Researcher: The target is a KOW domain-containing protein from Myxococcia: MLTYTPSEKERLLSLCPFQIGERVKFKSGHDLAGKQGTITRIRPSHLIRDKLLIAVDVDDVEDDFENFGYAEHLDRIESKQPPVQTT

The starting nanobody, numbered sequentially along its chain, is: QVQLVETGGGLVQAGGSLRLSCVASGGTFSRYNMGWFRQAPGKERDFVAGISRIDGYAYYQDSVKGRFTISRDNAKNTVYLQMNSLKPEDTAVYYCKARSYGSTGSNDFYDVWGRGTLVTVSS

Co-folded model of the target and the binder:
Amino acid sequence: MLTYTPSEKERLLSLCPFQIGERVKFKSGHDLAGKQGTITRIRPSHLIRDKLLIAVDVDDVEDDFENFGYAEHLDRIESKQPPVQTT
Amino acid sequence: QVQLVETGGGLVQAGGSLRLSCVASGGTFSRYNMGWFRQAPGKERDFVAGISRIDGYAYYQDSVKGRFTISRDNAKNTVYLQMNSLKPEDTAVYYCKARSYGSTGSNDFYDVWGRGTLVTVSS
């Protein structure tokens, strides 16, 4: 099982393209392709070095059974432009 | 296809510990998300703990966090629930669950349940 120092965790998390609370969809090639949900947790993988494991609370799943993917499995669900504040 | 059999239930005093085992057969164990659920008399079946097929990440219902530990041993096709600091409110039938997914073109989940094992925590 892989372990990470605090600075390794911090660096990996800083490179994540997603944030907790963000709406996402699973990409083709994942068992959950097309399903949508909300990110609840992000952490370094214990099995694959330098990957991030992302927990997604999938819509319409009622059993509190959580679903996971790596960052490459997910697309952000939002407008065609990034969430850039207009000010 | 996958079949699940729970063992390790029984009677234990409050504050005690118990380890449940769920042995899976028929299928590729490493491909399933695994979890434990429980049903107390007169109540709905509730989530207790899960362990992801991806990365083996464990997660828990708040009421058991810090007291229960889920783990898996892919070589033995077994998922465990170590229950410590047991309370009378933990009394329930405990069920093992395996979740698999349909083919890539399907959005369905397929759940398989074990028969359950009774845990009774006396005060």
């Amino acid at each position: 099982m892989l372990t990470y120092t605090p600075s390794e965790k911090e660096r990996l998390l800083s490179l994540c393209p997603f944030q907790i609370g963000e709406r996402v969809k699973f990409k083709s090639g994942h068992d959950l392709a097309g399903k949508q949900g909300t990110i609840t947790r992000i952490r370094p993988s214990h099995l694959i070095r330098d990957k991030l494991l992302i927990a997604v609370d999938v819509d319409d799943v009622e059993d509190d059974f959580e679903n996971f993917g790596y960052a490459e499995h997910l697309d952000r669900i939002e407008s065609k432009q990034p969430p850039v504040q207009t000010t | 296809q996958v079949q699940l059999v729970e063992t390790g239930g029984g009677l234990v005093q409050a504050g005690g510990s118990l380890r449940l085992s769920c042995v899976a057969s028929g299928g590729t164990f490493s491909r399933y998300n695994m979890g434990w659920f429980r049903q107390a008399p007169g109540k709905e079946r509730d989530f207790v703990a899960g362990i992801s097929r991806i990365d083996g990440y464990a997660y828990y219902q708040d009421s058991v966090k810090g007291r229960f530990t889920i783990s898996r041993d892919n070589a033995k096709n077994t998922v465990y629930l170590q229950m410590n600091s047991l309370k009378p409110e933990d009394t329930a039938v405990y069920y093992c669950k395996a979740r698999s997914y349909g083919s890539t073109g399907s959005n369905d989940f397929y759940d398989v349940w074990g028969r359950g094992t009774l845990v009774t925590v006396s005060s």

Every structure and binding outcome here comes from prediction rather than measurement.

Researcher: Is the N33F+D55N variant worth pursuing for binding?

Modeller: No, it is predicted to bind worse. In the parent sequence, N33 in CDR1 rests against target F65, while D55 in CDR2 hydrogen bonds to target S45 and the backbone of H46 and L47. The variant has no reliable placement. Phenylalanine may crowd the interface, or neutral asparagine may accept those bonds less well.

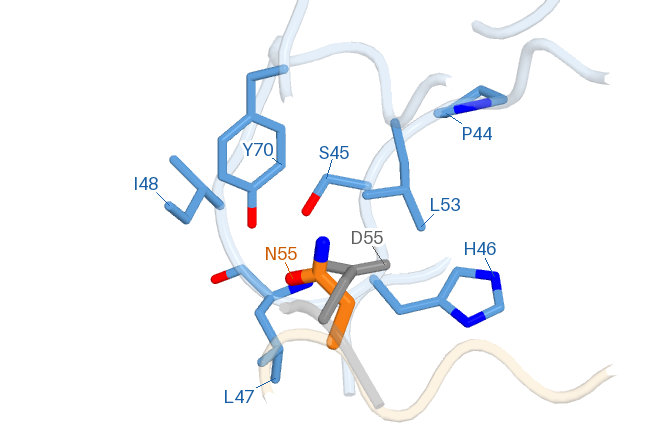
D55N laid onto the parent's pose near target S45, H46 and L47, with the old side chain gray, the new one orange and target residues blue. Each close-up shows one of several predicted models, with close polar atoms joined by dashes; a bond that most other predictions lack is treated as absent in the text.

Researcher: How would you classify the effect of Y57D+D111Q on binding?

Modeller: Decreased, by prediction. The binder's Y57, in CDR2, hydrogen bonds to target R41 and R43 and lies against L53 and F68. Aspartate could complement the arginines but cannot replace the ring's packing. D111Q removes a CDR3 charge near the target's similarly charged D63, yet no dependable pose emerges, so I suspect the lost ring.

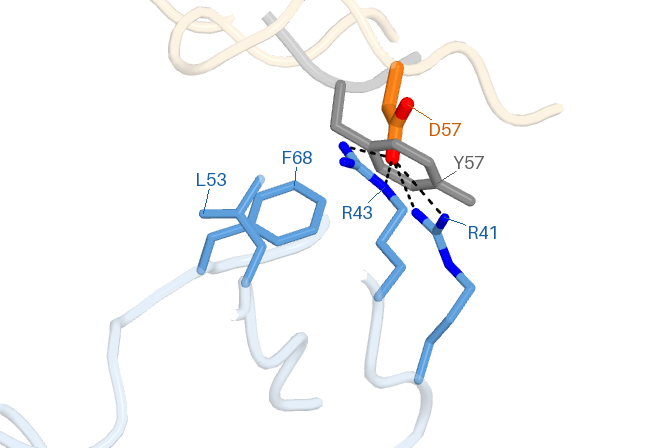
Y57D beside target R41, R43, L53 and F68.

Researcher: Is Y101E predicted to bind the target more strongly?

Modeller: No, it appears to bind more weakly. Y101, in the binder's CDR3, packs against target D31 and L32 and hydrogen bonds to N67. Glutamate leaves the pose uncertain, probably because it removes the aromatic surface and brings a negative charge toward target D31.

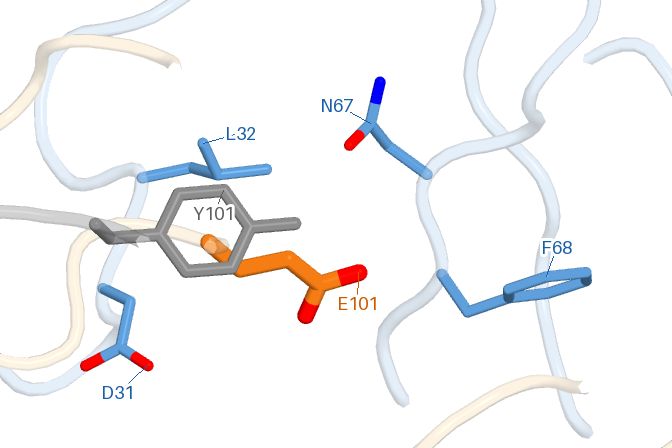
Y101E beside target D31, L32 and N67.

Researcher: Is N33K+Y57K worth pursuing?

Modeller: No, the predicted binding is worse. The binder's N33 sits against target F65, and its Y57 against target R43, L53 and F68. Lysine at 57 would swap the ring for a positive charge facing arginines. That could explain why the complex doesn't settle, though N33K may contribute.

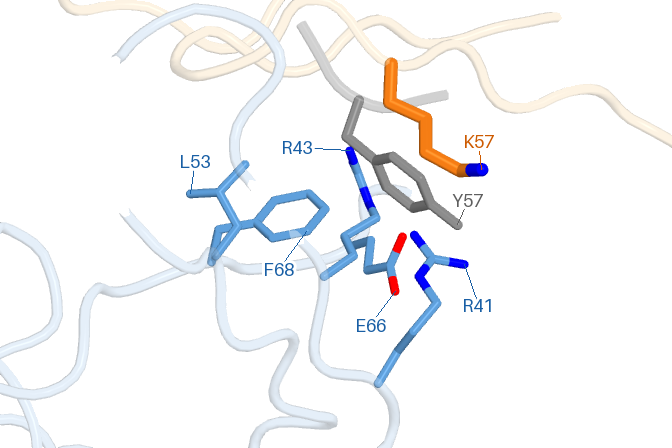
Y57K beside target R41, R43, L53 and F68.

Researcher: Does G35Y+D108E increase binding, decrease it or leave it unchanged?

Modeller: It decreases the predicted binding. The binder's G35, in CDR1, only grazes target F65, and D108 in CDR3 has no consistent partner. The variant cannot be placed with confidence. A glycine position may lack room for tyrosine, but the substitutions aren't separated.

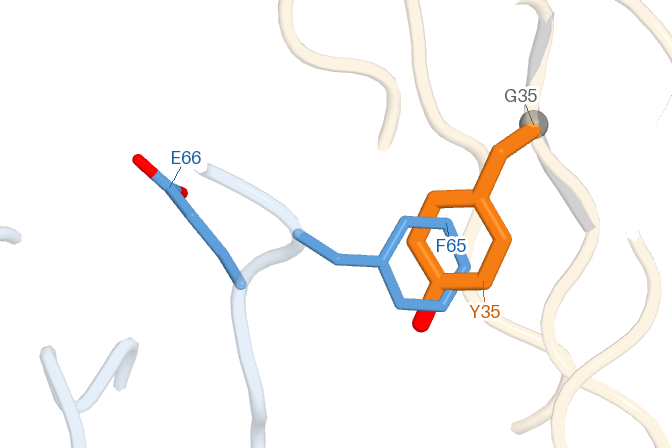
G35Y laid onto the parent's pose near target F65 and E66.

Researcher: Should T104S+F109E bind more strongly?

Modeller: No, it is expected to bind more weakly. Both are in the binder's CDR3, where T104 makes no lasting contact and F109 covers target L32 and V61. No clear pose results. Glutamate is a poor partner for those nonpolar side chains, making it the likelier cause.

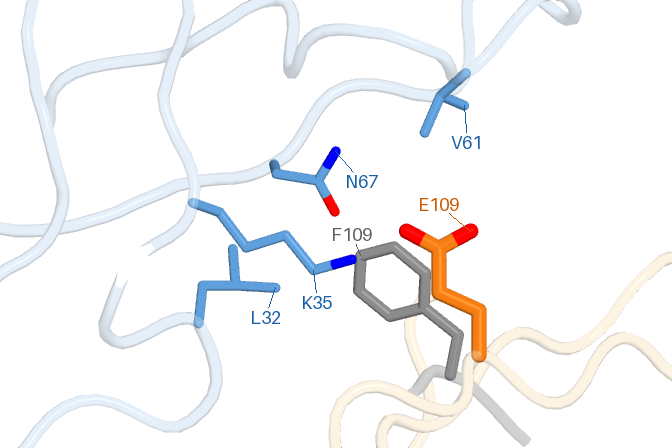
F109E beside target L32, K35 and V61.

Researcher: Is Y101F+N107V worth pursuing?

Modeller: Not for binding; the prediction is about unchanged. The binder's F101 still packs against target D31 and L32 but has no hydroxyl to bond to N67. In CDR3, V107 keeps asparagine's contact with target K35 and adds a backbone hydrogen bond to it. Binder K97 also gains a salt bridge to target D64. These shifts bring no net benefit, so the parent sequence stays.

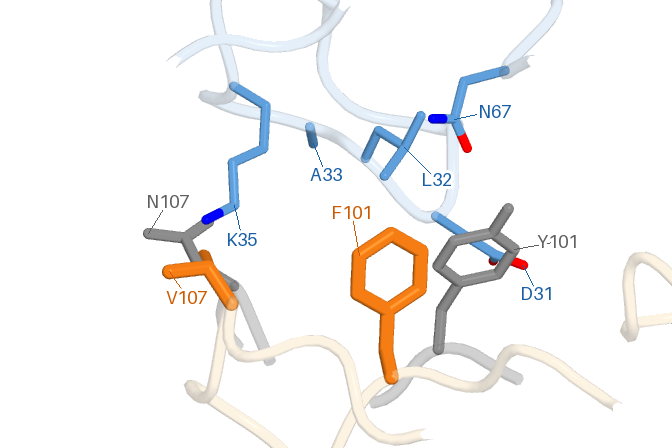
Y101F+N107V beside target D31, L32, K35 and N67.

Researcher: How do you classify Y57M+F109L?

Modeller: Predicted binding is decreased, and the pose becomes unreliable. Methionine cannot reproduce the binder's Y57 hydrogen bonds to target R41 and R43, and leucine offers target L32 and V61 a different shape from F109. Keeping both positions hydrophobic is apparently not enough.

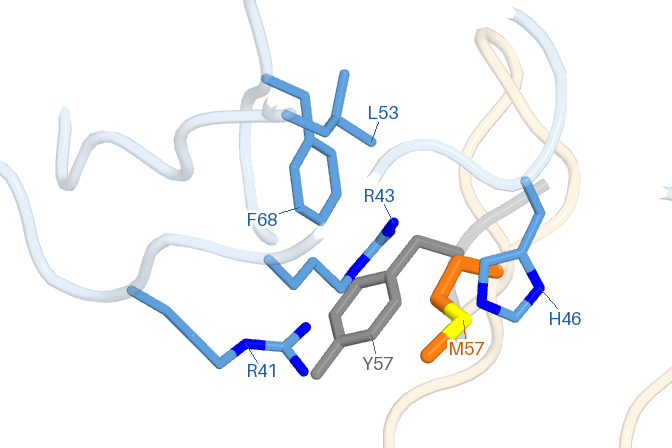
Y57M beside target R41, R43, L53 and F68.

Researcher: Is Y59N predicted to bind more strongly?

Modeller: No, it appears comparable. The binder's Y59, in CDR2, packs against target E66 and F68 and hydrogen bonds to the E66 backbone. Asparagine bonds to the backbone of target D64 instead. Binder I54 also gains contact with target H30, and binder R99 with the target's E62 backbone, perhaps offsetting the missing ring. The substitution isn't kept.

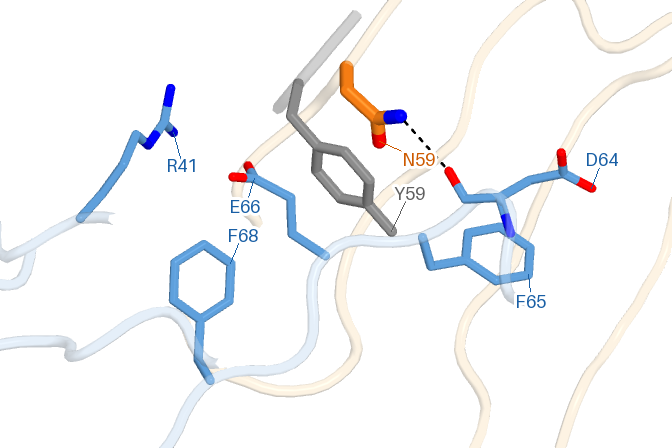
Y59N beside target D64, E66 and F68.

Researcher: Is R53V+N107Y worth pursuing?

Modeller: No, it binds worse in the prediction. The binder's R53, in CDR2, forms a salt bridge with target D31, which valine cannot do. Tyrosine adds bulk where binder N107 meets target K35. Either could account for the lack of a convincing pose.

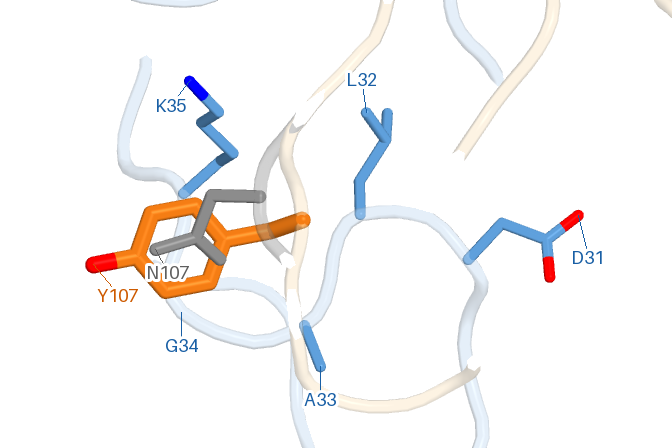
N107Y beside target D31, L32 and K35.

Researcher: How would you classify Y101F alone?

Modeller: Essentially unchanged in predicted binding, so the parent sequence stays. The binder's ring remains against target D31 and L32, the bond to N67 disappears, and binder I54 picks up target H30. Together with Y101E, this suggests that the ring matters and the hydroxyl is dispensable.

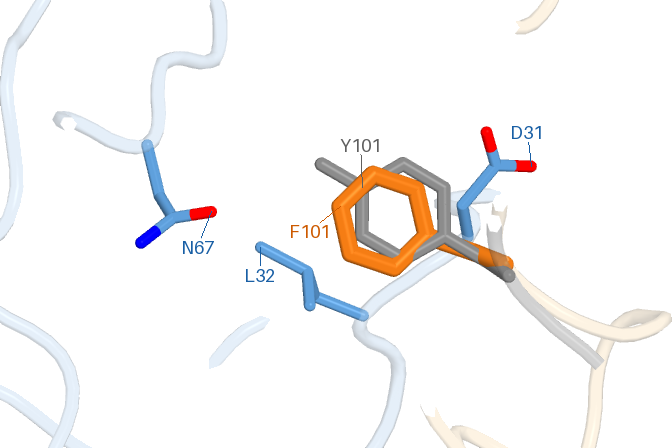
Y101F beside target D31, L32 and N67.

Researcher: Would R99P bind more strongly?

Modeller: No, it is predicted to bind more weakly. R99, in the binder's CDR3, forms a salt bridge with target D63 and lies against F65. Proline removes the charge and the long side chain, and may also distort the loop. The resulting pose is too uncertain to tell these effects apart.

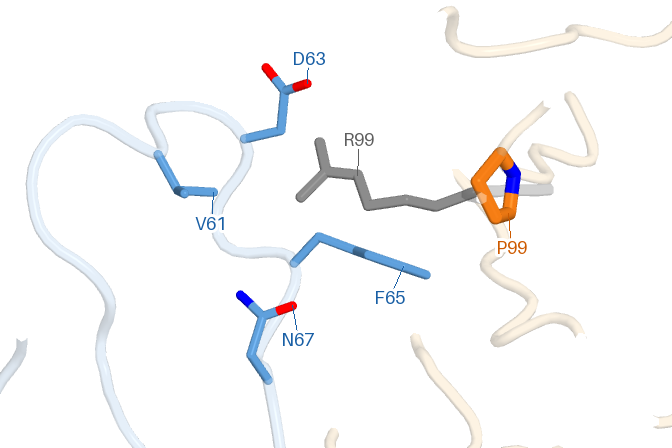
R99P laid onto the parent's pose near target D63 and F65.

Researcher: Is N33D worth pursuing?

Modeller: Yes, it is predicted to bind better, and it becomes the parent sequence. The binder's N33 packs against target F65, whereas D33 only brushes F65 and E66, so local contacts don't explain the gain. CDR2 shifts, however. Binder D55 gains a salt bridge with target R43 but loses its bond to S45. Binder I54 and Y59 gain packing on target F68 and F65 respectively, while binder Y57 loses its bond to target R43 and its contact with L53. The benefit may be indirect.

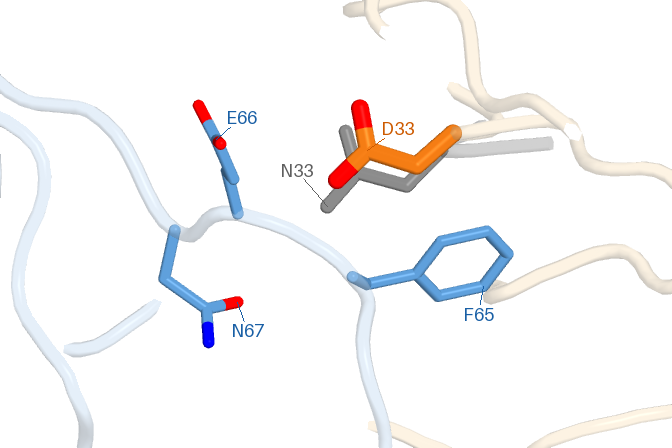
N33D beside target F65, E66 and N67.

Researcher: What is the effect of D55S+Y59F on binding?

Modeller: A large predicted decrease. The binder's D55 now pairs with target R43 and bonds to the H46 backbone, while its Y59 bonds to the target's E66 backbone. Serine removes the charge and phenylalanine the hydroxyl, and no trustworthy pose remains. Since position 59 tolerates asparagine, I suspect D55S more, without being able to isolate it.

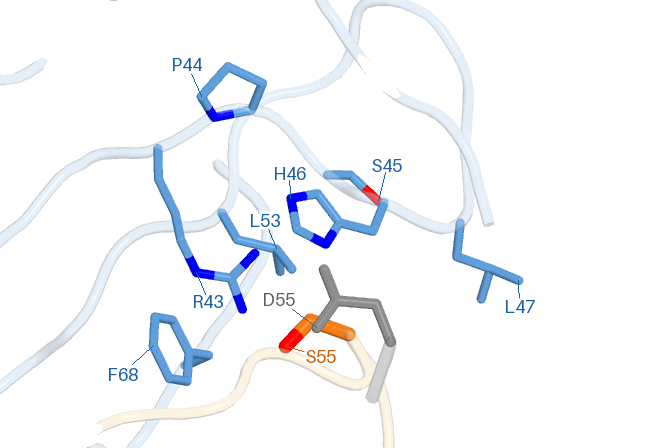
D55S laid onto the parent's pose near target R43, S45, H46 and L47.

Researcher: Is R31N+I54V predicted to bind more strongly?

Modeller: No, it appears weaker. In this parent sequence, R31 in the binder's CDR1 forms a salt bridge with target D31, and I54 in CDR2 nestles against target L53, F68 and Y70. Losing the charge, shortening the hydrophobic side chain, or both may be why the pose is left unresolved.

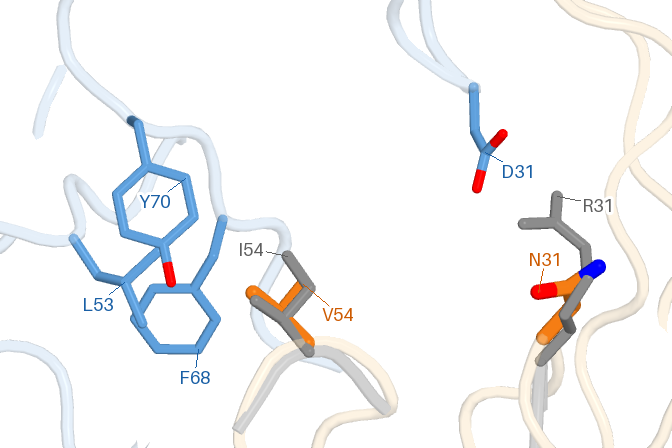
R31N+I54V beside target D31, L53, F68 and Y70.

Researcher: Is Y101F+Y110I worth pursuing?

Modeller: Yes, predicted binding is better, and both substitutions enter the parent sequence. The binder's F101 keeps tyrosine's packing on target D31 and L32, and position 110 in CDR3 has no stable target contact before or after. Binder D55 regains target S45 and binder Y57 regains target L53, while some other CDR2 packing is lost. Y101F is neutral in the starting sequence, which hints that I110 helps by shaping the loop, but it isn't tried alone.

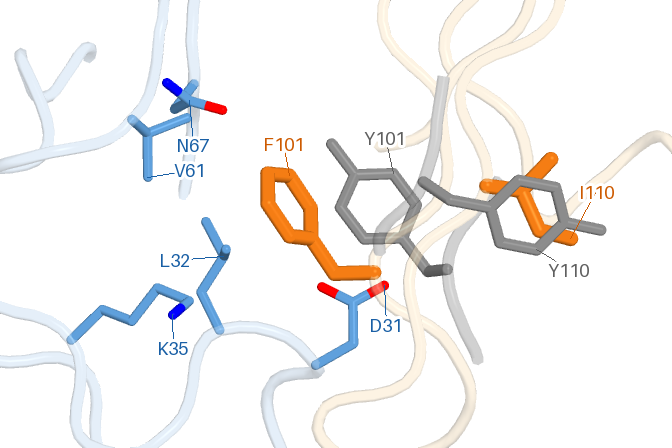
Y101F+Y110I with target D31, L32, V61 and N67.

Researcher: How would you classify G35Y+S103K?

Modeller: Predicted binding is greatly decreased, with no credible pose. The binder's G35 hardly reaches target F65, and S103 in CDR3 has no regular contact, so lost interactions explain little. Both designs containing G35Y fare worse, which fits a lack of space there, though each carries another substitution.

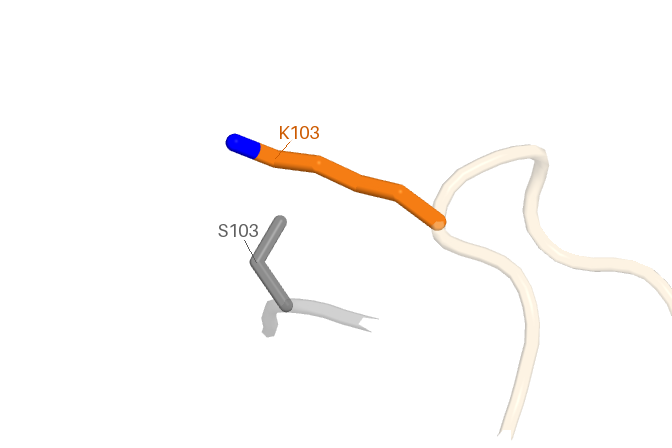
S103K laid onto the parent's pose, with no target residue close enough to be drawn.

Researcher: Is S52Q+Y59F expected to bind more strongly?

Modeller: No, it appears to bind more weakly. In the binder's CDR2, Q52 touches target F68 just as serine does. F59 loses tyrosine's bond to the target's E66 backbone and its packing on E66 and F68, resting on F65 instead. Binder D55 loses target S45, and binder Y57 trades target L53 for H46. The missing hydroxyl or the larger glutamine may unsettle the loop.

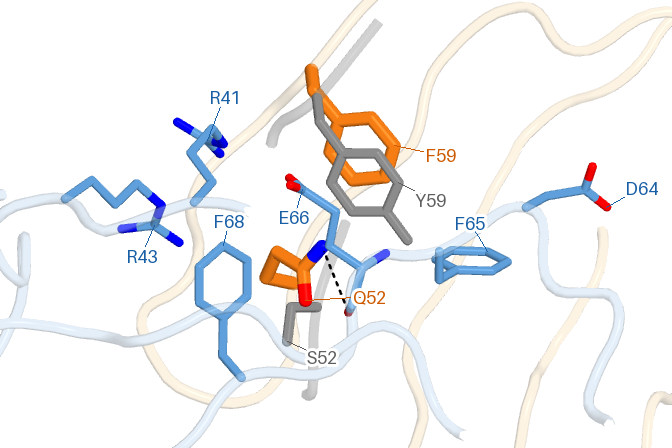
S52Q+Y59F beside target F65, E66 and F68.

Researcher: Is F109I+D111E worth pursuing?

Modeller: Yes, it is predicted to bind better, and both substitutions are kept. In this parent sequence, neither binder position holds a steady contact. I109 now packs against target V61, while E111 comes near the like charge of target D63 and binder F101 loses target D31. The new hydrophobic contact is a plausible reason, but the pair isn't separated. Leucine at 109 fares worse with a different partner substitution, so shape or context may matter.

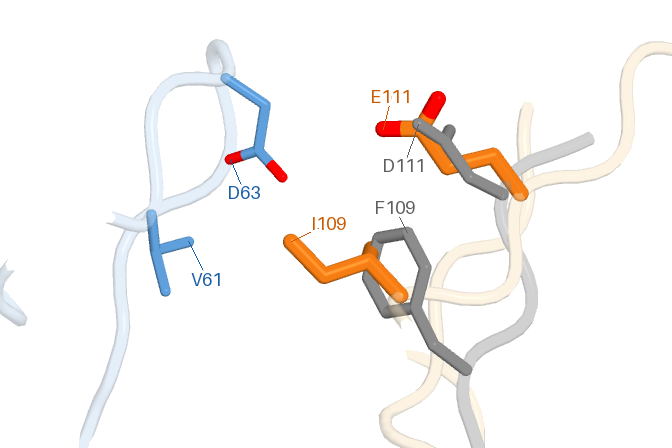
F109I+D111E beside target V61 and D63.

Researcher: Which design is best overall?

Modeller: The one carrying N33D+Y101F+F109I+Y110I+D111E. It has a confidently modelled interface and is predicted to bind far better than the starting nanobody.

Its sequence is: QVQLVETGGGLVQAGGSLRLSCVASGGTFSRYDMGWFRQAPGKERDFVAGISRIDGYAYYQDSVKGRFTISRDNAKNTVYLQMNSLKPEDTAVYYCKARSFGSTGSNDIIEVWGRGTLVTVSS

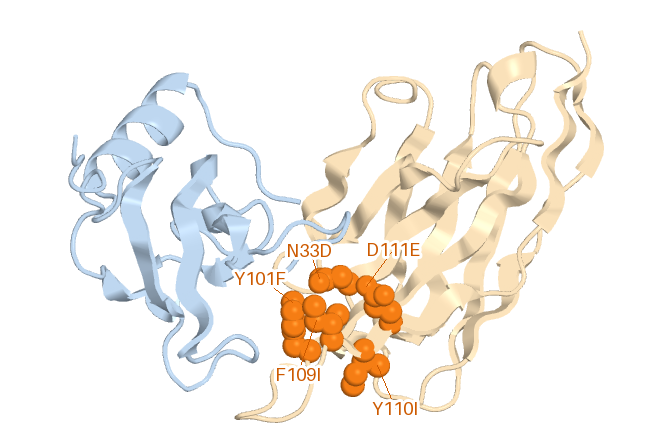
The final complex, with the target pale blue, the binder pale orange and side chains that differ from the start as orange spheres.

Researcher: What does this target want from a binder?

Modeller: The predictions favor a CDR2 that combines hydrophobic packing with polar anchors. Binder I54 covers target F68 and Y70, D55 hydrogen bonds to target S45, Y70 and the H46 backbone, and Y57 bonds to target R43 while packing on L53 and F68. Binder position 59 accepts tyrosine or asparagine, both able to bond to the target's backbone.

They also favor positive partners for the target's aspartates, with binder R53 facing target D31 and binder R99 facing target D63. Target F65 is surrounded by binder D33, K97, R99 and framework F37, and aspartate is the best residue tried at 33. In CDR3, the preference is for an aromatic ring at 101 against target L32, and the best design has isoleucine at 109 against target V61, along with I110 and E111.

The clearest things to avoid are glutamate at binder position 101 and proline at 99. On the weaker evidence of paired substitutions, the predictions also disfavor replacing the binder's D55 or Y57, removing its R31 or R53, phenylalanine at 59, glutamate at 109, and bulky residues at 33 or 35.